Q: The target is a cysteine hydrolase from Pseudomonadota, with this sequence: MTSLDFSRPVVLALHYQNEVLHPDGRFAFGVAGDGAAQPAVVRGARGLLALGRRRRWPVVHVRIAYRPDFSDVTQNCAIFRTVVAQAVMADGSWGAEFLEELAPMPGEPVVTHNRINAFFRSGLEPMLDAMRPSLLLVGGVATNSVVEHTVRHATDLGWQSAVVEDACGAASQAVHAAALHNLRLLAEVCRLDEIQKLAEA

The starting design is an 80-residue minibinder: DEERLKAQLMFLETQANYYASALEINAGDPDKQLVILEDFRAFLLWFARLTGDDSERVKRLIKEHYDMVSEEIERVRRRQ

Here is the predicted structure of the unmutated complex.
Amino acid sequence: MTSLDFSRPVVLALHYQNEVLHPDGRFAFGVAGDGAAQPAVVRGARGLLALGRRRRWPVVHVRIAYRPDFSDVTQNCAIFRTVVAQAVMADGSWGAEFLEELAPMPGEPVVTHNRINAFFRSGLEPMLDAMRPSLLLVGGVATNSVVEHTVRHATDLGWQSAVVEDACGAASQAVHAAALHNLRLLAEVCRLDEIQKLAEA
Amino acid sequence: DEERLKAQLMFLETQANYYASALEINAGDPDKQLVILEDFRAFLLWFARLTGDDSERVKRLIKEHYDMVSEEIERVRRRQ
Repeated sequence: MTSLDFSRPVVLALHYQNEVLHPDGRFAFGVAGDGAAQPAVVRGARGLLALGRRRRWPVVHVRIAYRPDFSDVTQNCAIFRTVVAQAVMADGSWGAEFLEELAPMPGEPVVTHNRINAFFRSGLEPMLDAMRPSLLLVGGVATNSVVEHTVRHATDLGWQSAVVEDACGAASQAVHAAALHNLRLLAEVCRLDEIQKLAEA
Repeated sequence: DEERLKAQLMFLETQANYYASALEINAGDPDKQLVILEDFRAFLLWFARLTGDDSERVKRLIKEHYDMVSEEIERVRRRQ
């Protein structure tokens, strides 16, 4: 078992926004359409944020948002064609807002991006460089999209990651499980309660 | 060093831009504007602790933003 380095963790919370996670959210590739999975993801995400706050670890929130006219969306794949077709995640819209129970607390930094990889032209890399993390504790929606892409990039940057599986979700359990399978090459995949136990050891 | 300074300046700029955009989006809602301004001020205090005395330039910029935000909070409160 790889030893996770809890000397300087940073919680990385990816896309805990209404359009992908609120029960009324409309995005086809988000969790909102799977009513059975959504409450569990919210519970896991809340627990991950609470853990970081209790331990006084930095908590970084990543949001996806587009210009209201979607002029900044290159529609080169199904995700972005669907974003424009459904008109979701326009900056200032309810869909782009954080889910209330998962919103940033005062002092918690926020990164905005408009692609899949949270690092891509977002300012996330210099932000994390300033924190010098020993470990990224990653939660988010969707497991097979922003989570997977961001962890792959973090690995290339030399950071160790743990994916908190019960703080992540996708459009279906099958898709979620497949993404976690792929992520095991790059990161530890742990439940929140396992992270809590490892942090105490 | 030069890389750490650059990262800290980009970090501050990223947050300043996020809060400025949020204020613009909520220009007609003073209650939301106060929340946004208070959140940015809280970030500035946290960032001051993160960066410590690493750079006098970063320290000055944090203080400049803090003072500007504090003045704006008072301005918004007086209009209510």

Where do they meet?

A: The binder's first helix runs across the target's helical residues P126, M127, A130 and M131, past P109 and V110, to D91 and G92. Its second helix meets target P58, P106, P109 and M131. The site is rich in proline and methionine. All structures and binding effects here are computed, not measured.

Q: The first step mutates the binder from W to E at position 46 and L to R at position 50. W46 rests on target P58, P109 and M131, and L50 on M131. What is the verdict?

A: Very unfavourable; predicted binding drops steeply, and no reliable complex emerges. Charges probably suit this nonpolar patch poorly, though neither mutation is tested alone.

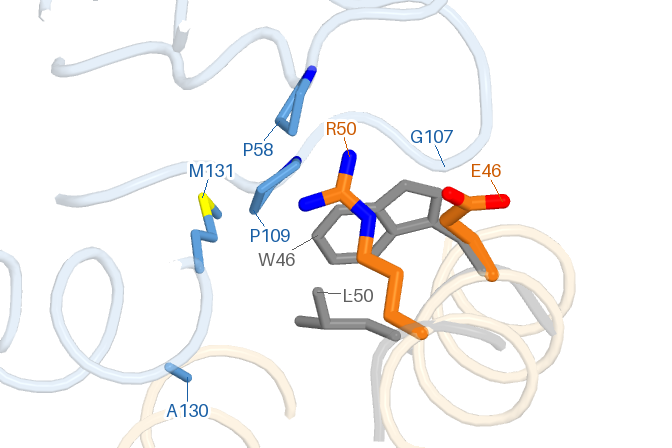
W46E and L50R overlaid on the earlier pose near target P58, P109 and M131, with old side chains gray, new ones orange and target residues blue. In every panel, a dashed line is a polar contact in that particular model; the description keeps to bonds found in a majority of the models.

Q: Binder A42 sits against target P106. Does A to L at position 42 enhance binding?

A: No, predicted binding is greatly diminished, with no dependable placement. There may be too little room for leucine beside the proline.

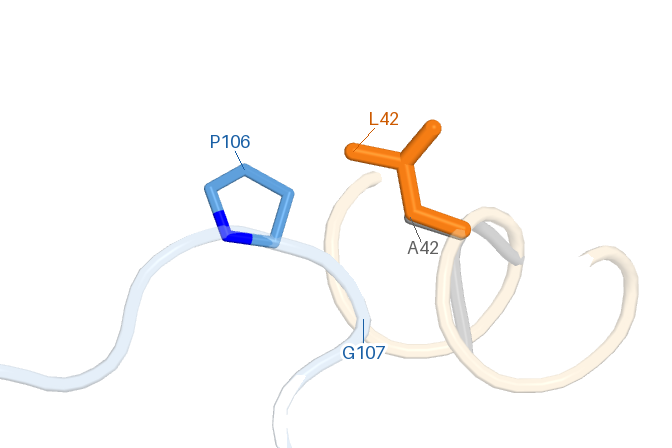
A42L overlaid on the earlier pose, by target P106 and G107.

Q: Next come D to N at position 39 and F to W at position 43. Binder D39 grazes target P106 and G107, while F43 lies on P109. What is the impact?

A: Predicted binding strength decreases sharply, and the pose becomes uncertain. The larger tryptophan may crowd P109, but this step cannot separate the mutations.

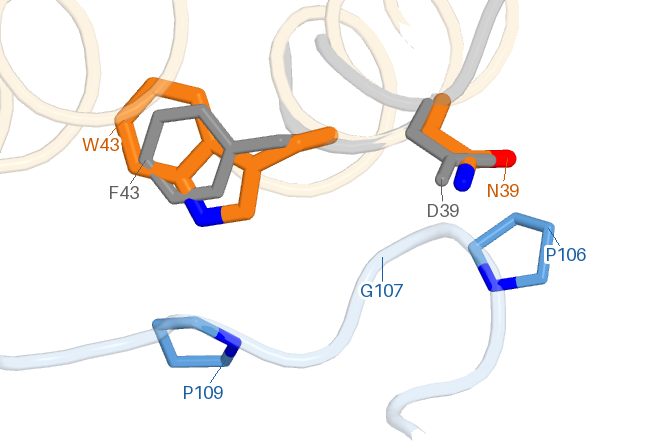
D39N and F43W near target P106, G107 and P109.

Q: How does A to Y at position 42, the binder's alanine against target P106, compare with the working design?

A: It is predicted to underperform badly, with no settled pose. Both leucine and tyrosine add bulk, which suggests a tight space.

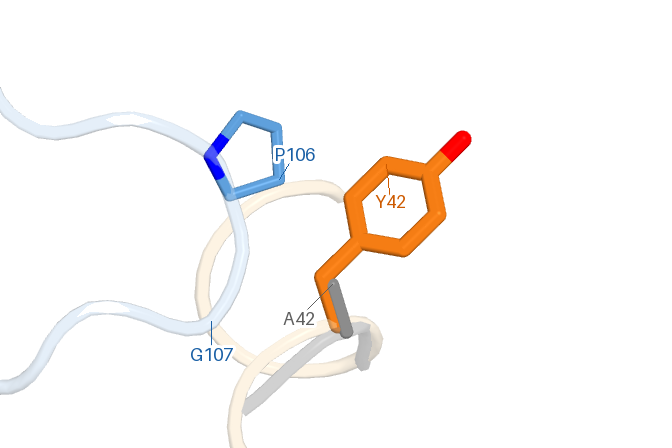
A42Y beside target P106 and G107.

Q: Binder Y18 touches target V110, and D39 skims P106 and G107. True or false: Y to F at position 18 with D to E at position 39 strengthens binding.

A: False; modelled binding gets much weaker, and the binder's position is unresolved. Either the lost hydroxyl or the longer acid could matter, and the contacts do not say which.

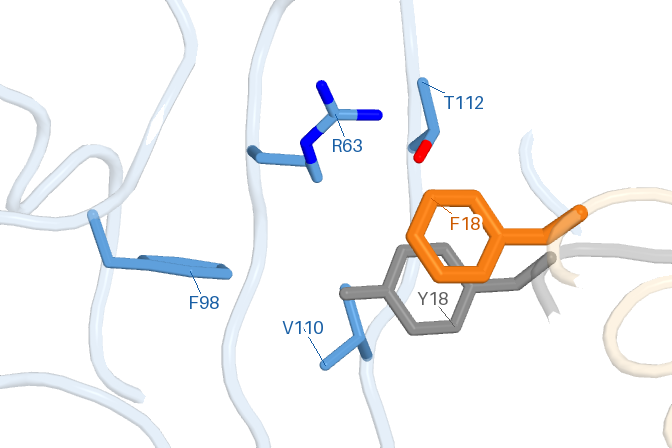
Y18F among target R63, F98, V110 and T112.

Q: Binder Q15 lies on target P109 and hydrogen-bonds to the backbone of V110, the residue Y18 touches. With Q to V at position 15 and Y to M at position 18, is affinity lost?

A: Yes, much of the predicted affinity is lost, along with a credible pose. Valine's side chain cannot make that hydrogen bond and methionine has no ring, so either could contribute.

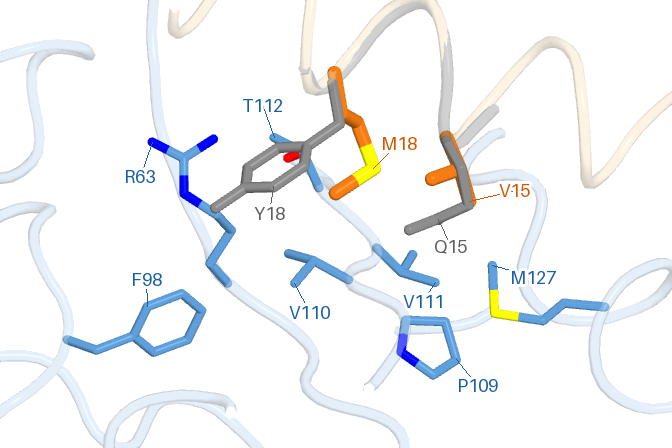
Q15V and Y18M overlaid on the earlier pose, near target R63, P109 and V110.

Q: Binder T14 only brushes target V110, S122, G123 and M127. What verdict would you give T to V at position 14?

A: Favourable; predicted binding goes up, and this becomes the working design. V14 settles against target M127. Replacing a hydroxyl with a methyl keeps the shape while probably giving the methionine a better nonpolar partner.

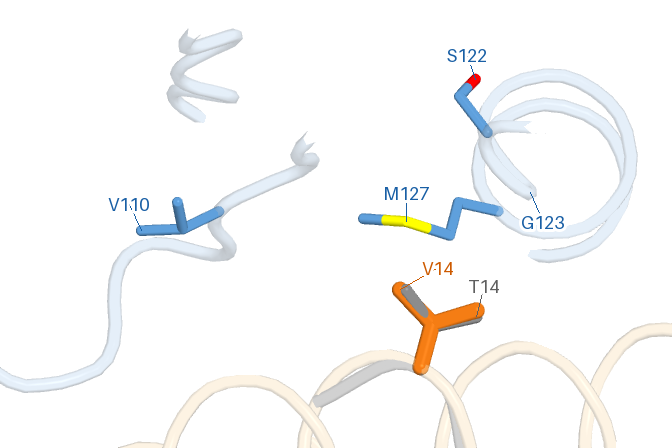
T14V with target V110, S122, G123 and M127.

Q: Binder F11 spans target P109, M127, A130 and M131. Is binding enhanced by F to I at position 11?

A: No, predicted binding is diminished. I11 reaches only target P126 and M127. Binder Q15 gains contact with M127 and R4 escapes the like charge of target R132, but V14 loses M127 and F43 loses G107. Isoleucine seems too short to bridge the patch as the ring does.

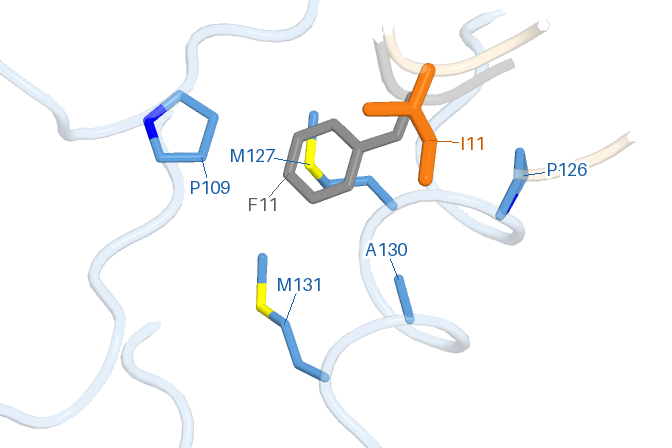
F11I with target P109, P126, M127, A130 and M131.

Q: In the working design, Y18 rests on target R63 and V110, and S21 just reaches D91. What is the impact of Y to V at position 18 with S to F at position 21?

A: Predicted binding strength falls steeply, leaving no trustworthy pose. Valine may leave a gap, or phenylalanine may crowd the target's aspartate.

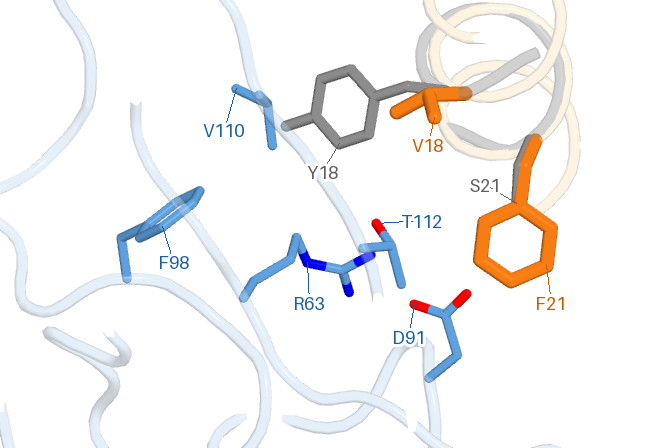
Y18V and S21F overlaid on the earlier pose, near target R63, D91 and V110.

Q: Evaluate F to L at position 11 with A to G at position 42. The old residues cover the target's P109, M127, A130 and M131, and its P106, respectively.

A: The variant is predicted to fall far short of the working design, with no clear docking. Leucine offers less surface, while glycine removes a methyl and tends to loosen helices. Their shares are unknown.

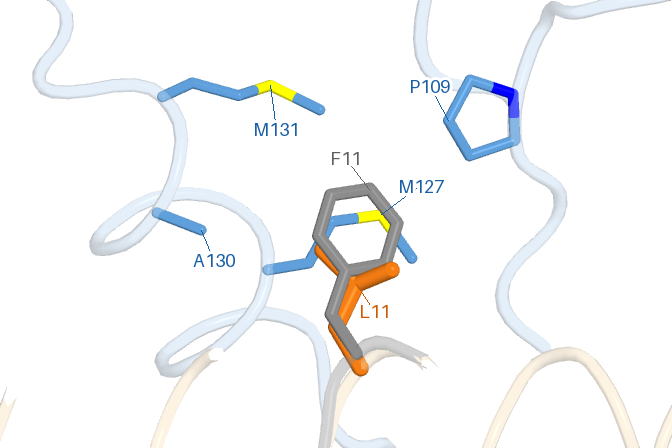
F11L near target P109, M127, A130 and M131.

Q: Binder A22 has no consistent target contact, and D39 now lies on target P106. True or false: A to Q at position 22 with D to N at position 39 strengthens binding.

A: True, predicted binding improves, and both mutations join V14 in the working design. Q22 lightly touches target R63 and D91, and N39 stays on P106. A neutral amide may suit the proline better than an acid, but neither mutation can take sole credit. Since N39 is tolerated here, W43 looks the likelier problem in their earlier pairing.

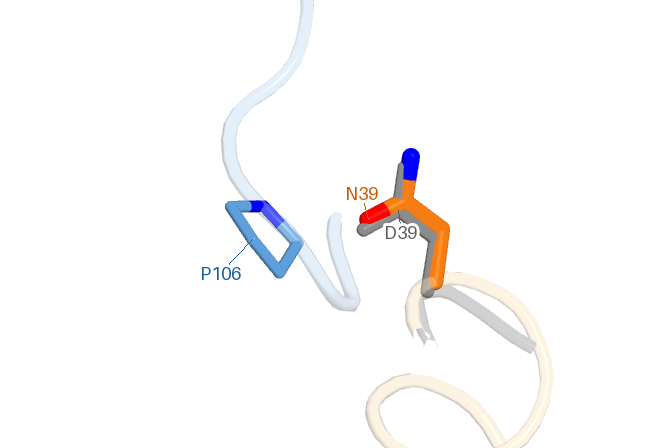
D39N beside target P106.

Q: Binder Y19 grazes target E108, and N39 meets P106. Do Y to F at position 19 and N to V at position 39 cost affinity?

A: Yes, predicted affinity drops heavily, and the placement is unreliable. Both remove polar groups, but these modest contacts do not explain so large a loss.

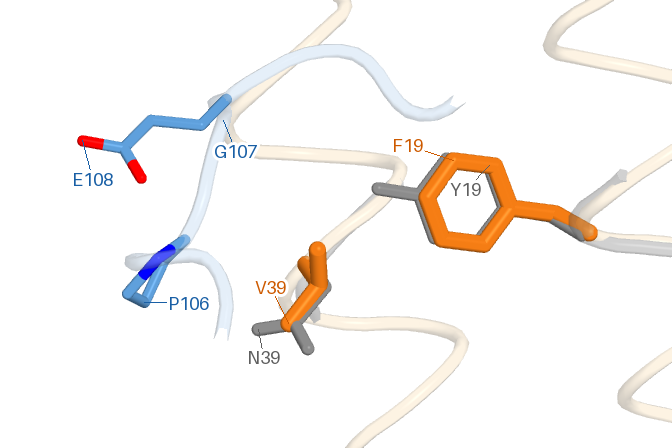
Y19F and N39V overlaid on the earlier pose, near target P106, G107 and E108.

Q: What about F to K at position 11 with F to N at position 43? Binder F11 covers target P109, M127, A130 and M131, and F43 covers G107 and P109.

A: Strongly unfavourable; predicted binding goes down, with no convincing complex. Trading both rings for polar side chains probably strips away the nonpolar packing around P109.

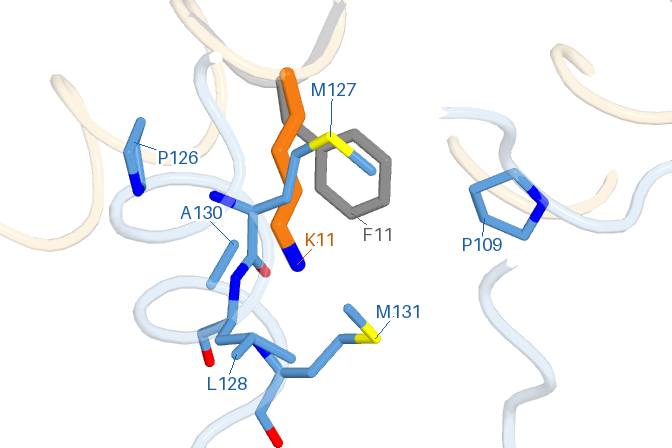
F11K overlaid on the earlier pose, near target P109, M127, A130 and M131.

Q: Binder Q15 touches target P109 and bonds to the V110 backbone, while I25 rests on D91 and G92. Is binding enhanced by Q to F at position 15 with I to D at position 25?

A: No, it is greatly diminished in the prediction, and the pose is in doubt. Phenylalanine cannot keep the hydrogen bond, and aspartate may repel target D91. Either could be responsible.

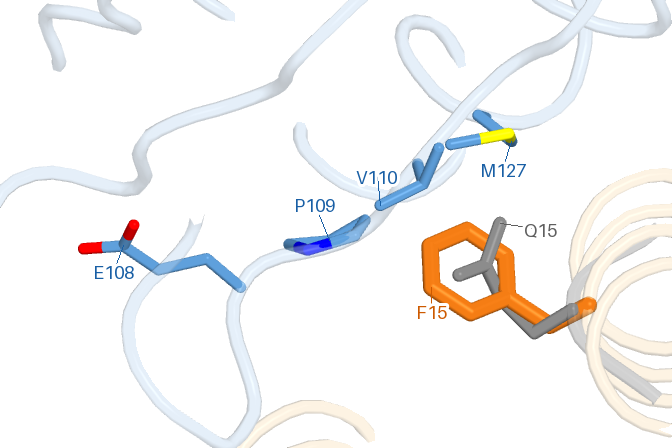
Q15F overlaid on the earlier pose, near target E108, P109, V110 and M127.

Q: What is the impact of F to M at position 11, where the binder's ring spans target P109, M127, A130 and M131?

A: Predicted binding strength decreases. M11 retains only target M127. Binder R4 and Q15 gain contact with target R132 and M127 respectively, but V14 loses M127, N39 loses P106 and L50 loses M131. As with isoleucine, being nonpolar seems insufficient without the broad ring.

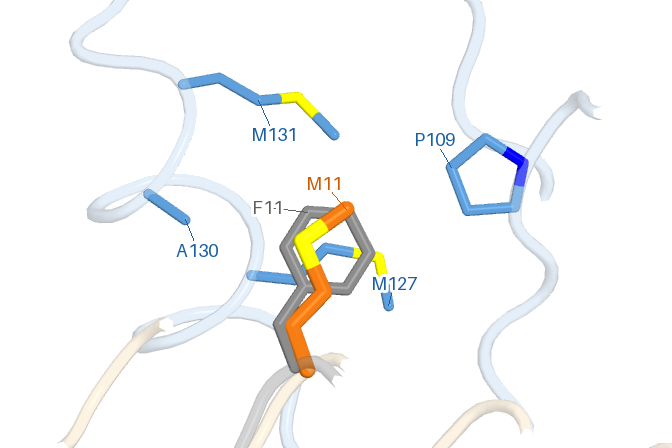
F11M with target P109, M127, A130 and M131.

Q: Which design is best overall?

A: The one carrying T to V at position 14, A to Q at position 22 and D to N at position 39. It is predicted to bind far better than the start, with a confidently modelled interface: DEERLKAQLMFLEVQANYYASQLEINAGDPDKQLVILENFRAFLLWFARLTGDDSERVKRLIKEHYDMVSEEIERVRRRQ

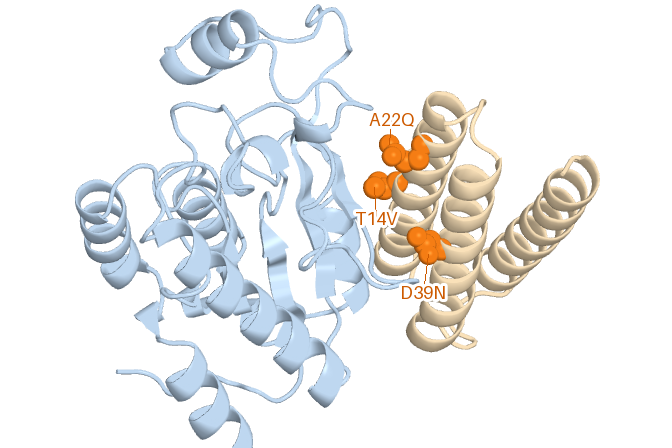
The final complex, with the target pale blue, the binder pale orange and side chains that differ from the start as orange spheres.

Q: What does this target want from a binder?

A: The predictions favour nonpolar cover over the target's prolines and methionines. On the binder, that means phenylalanine at 11 bridging P109 and the M127 to M131 stretch, valine at 14 against M127, and a small alanine at 42 against P106. Binder F43, W46 and L50 complete the cover, while A7 and M10 meet target P126.

They also favour keeping Q15 for its hydrogen bond to the target backbone, Y18 against target R63 and V110, I25 against D91 and G92, and the amides Q22 and N39 together. Evidence for these, and for positions 43, 46 and 50, comes from paired mutations and is less certain. The predictions argue against bulk at 42, against trading the ring at 11 for an aliphatic chain and, more tentatively, against charges on the nonpolar patch.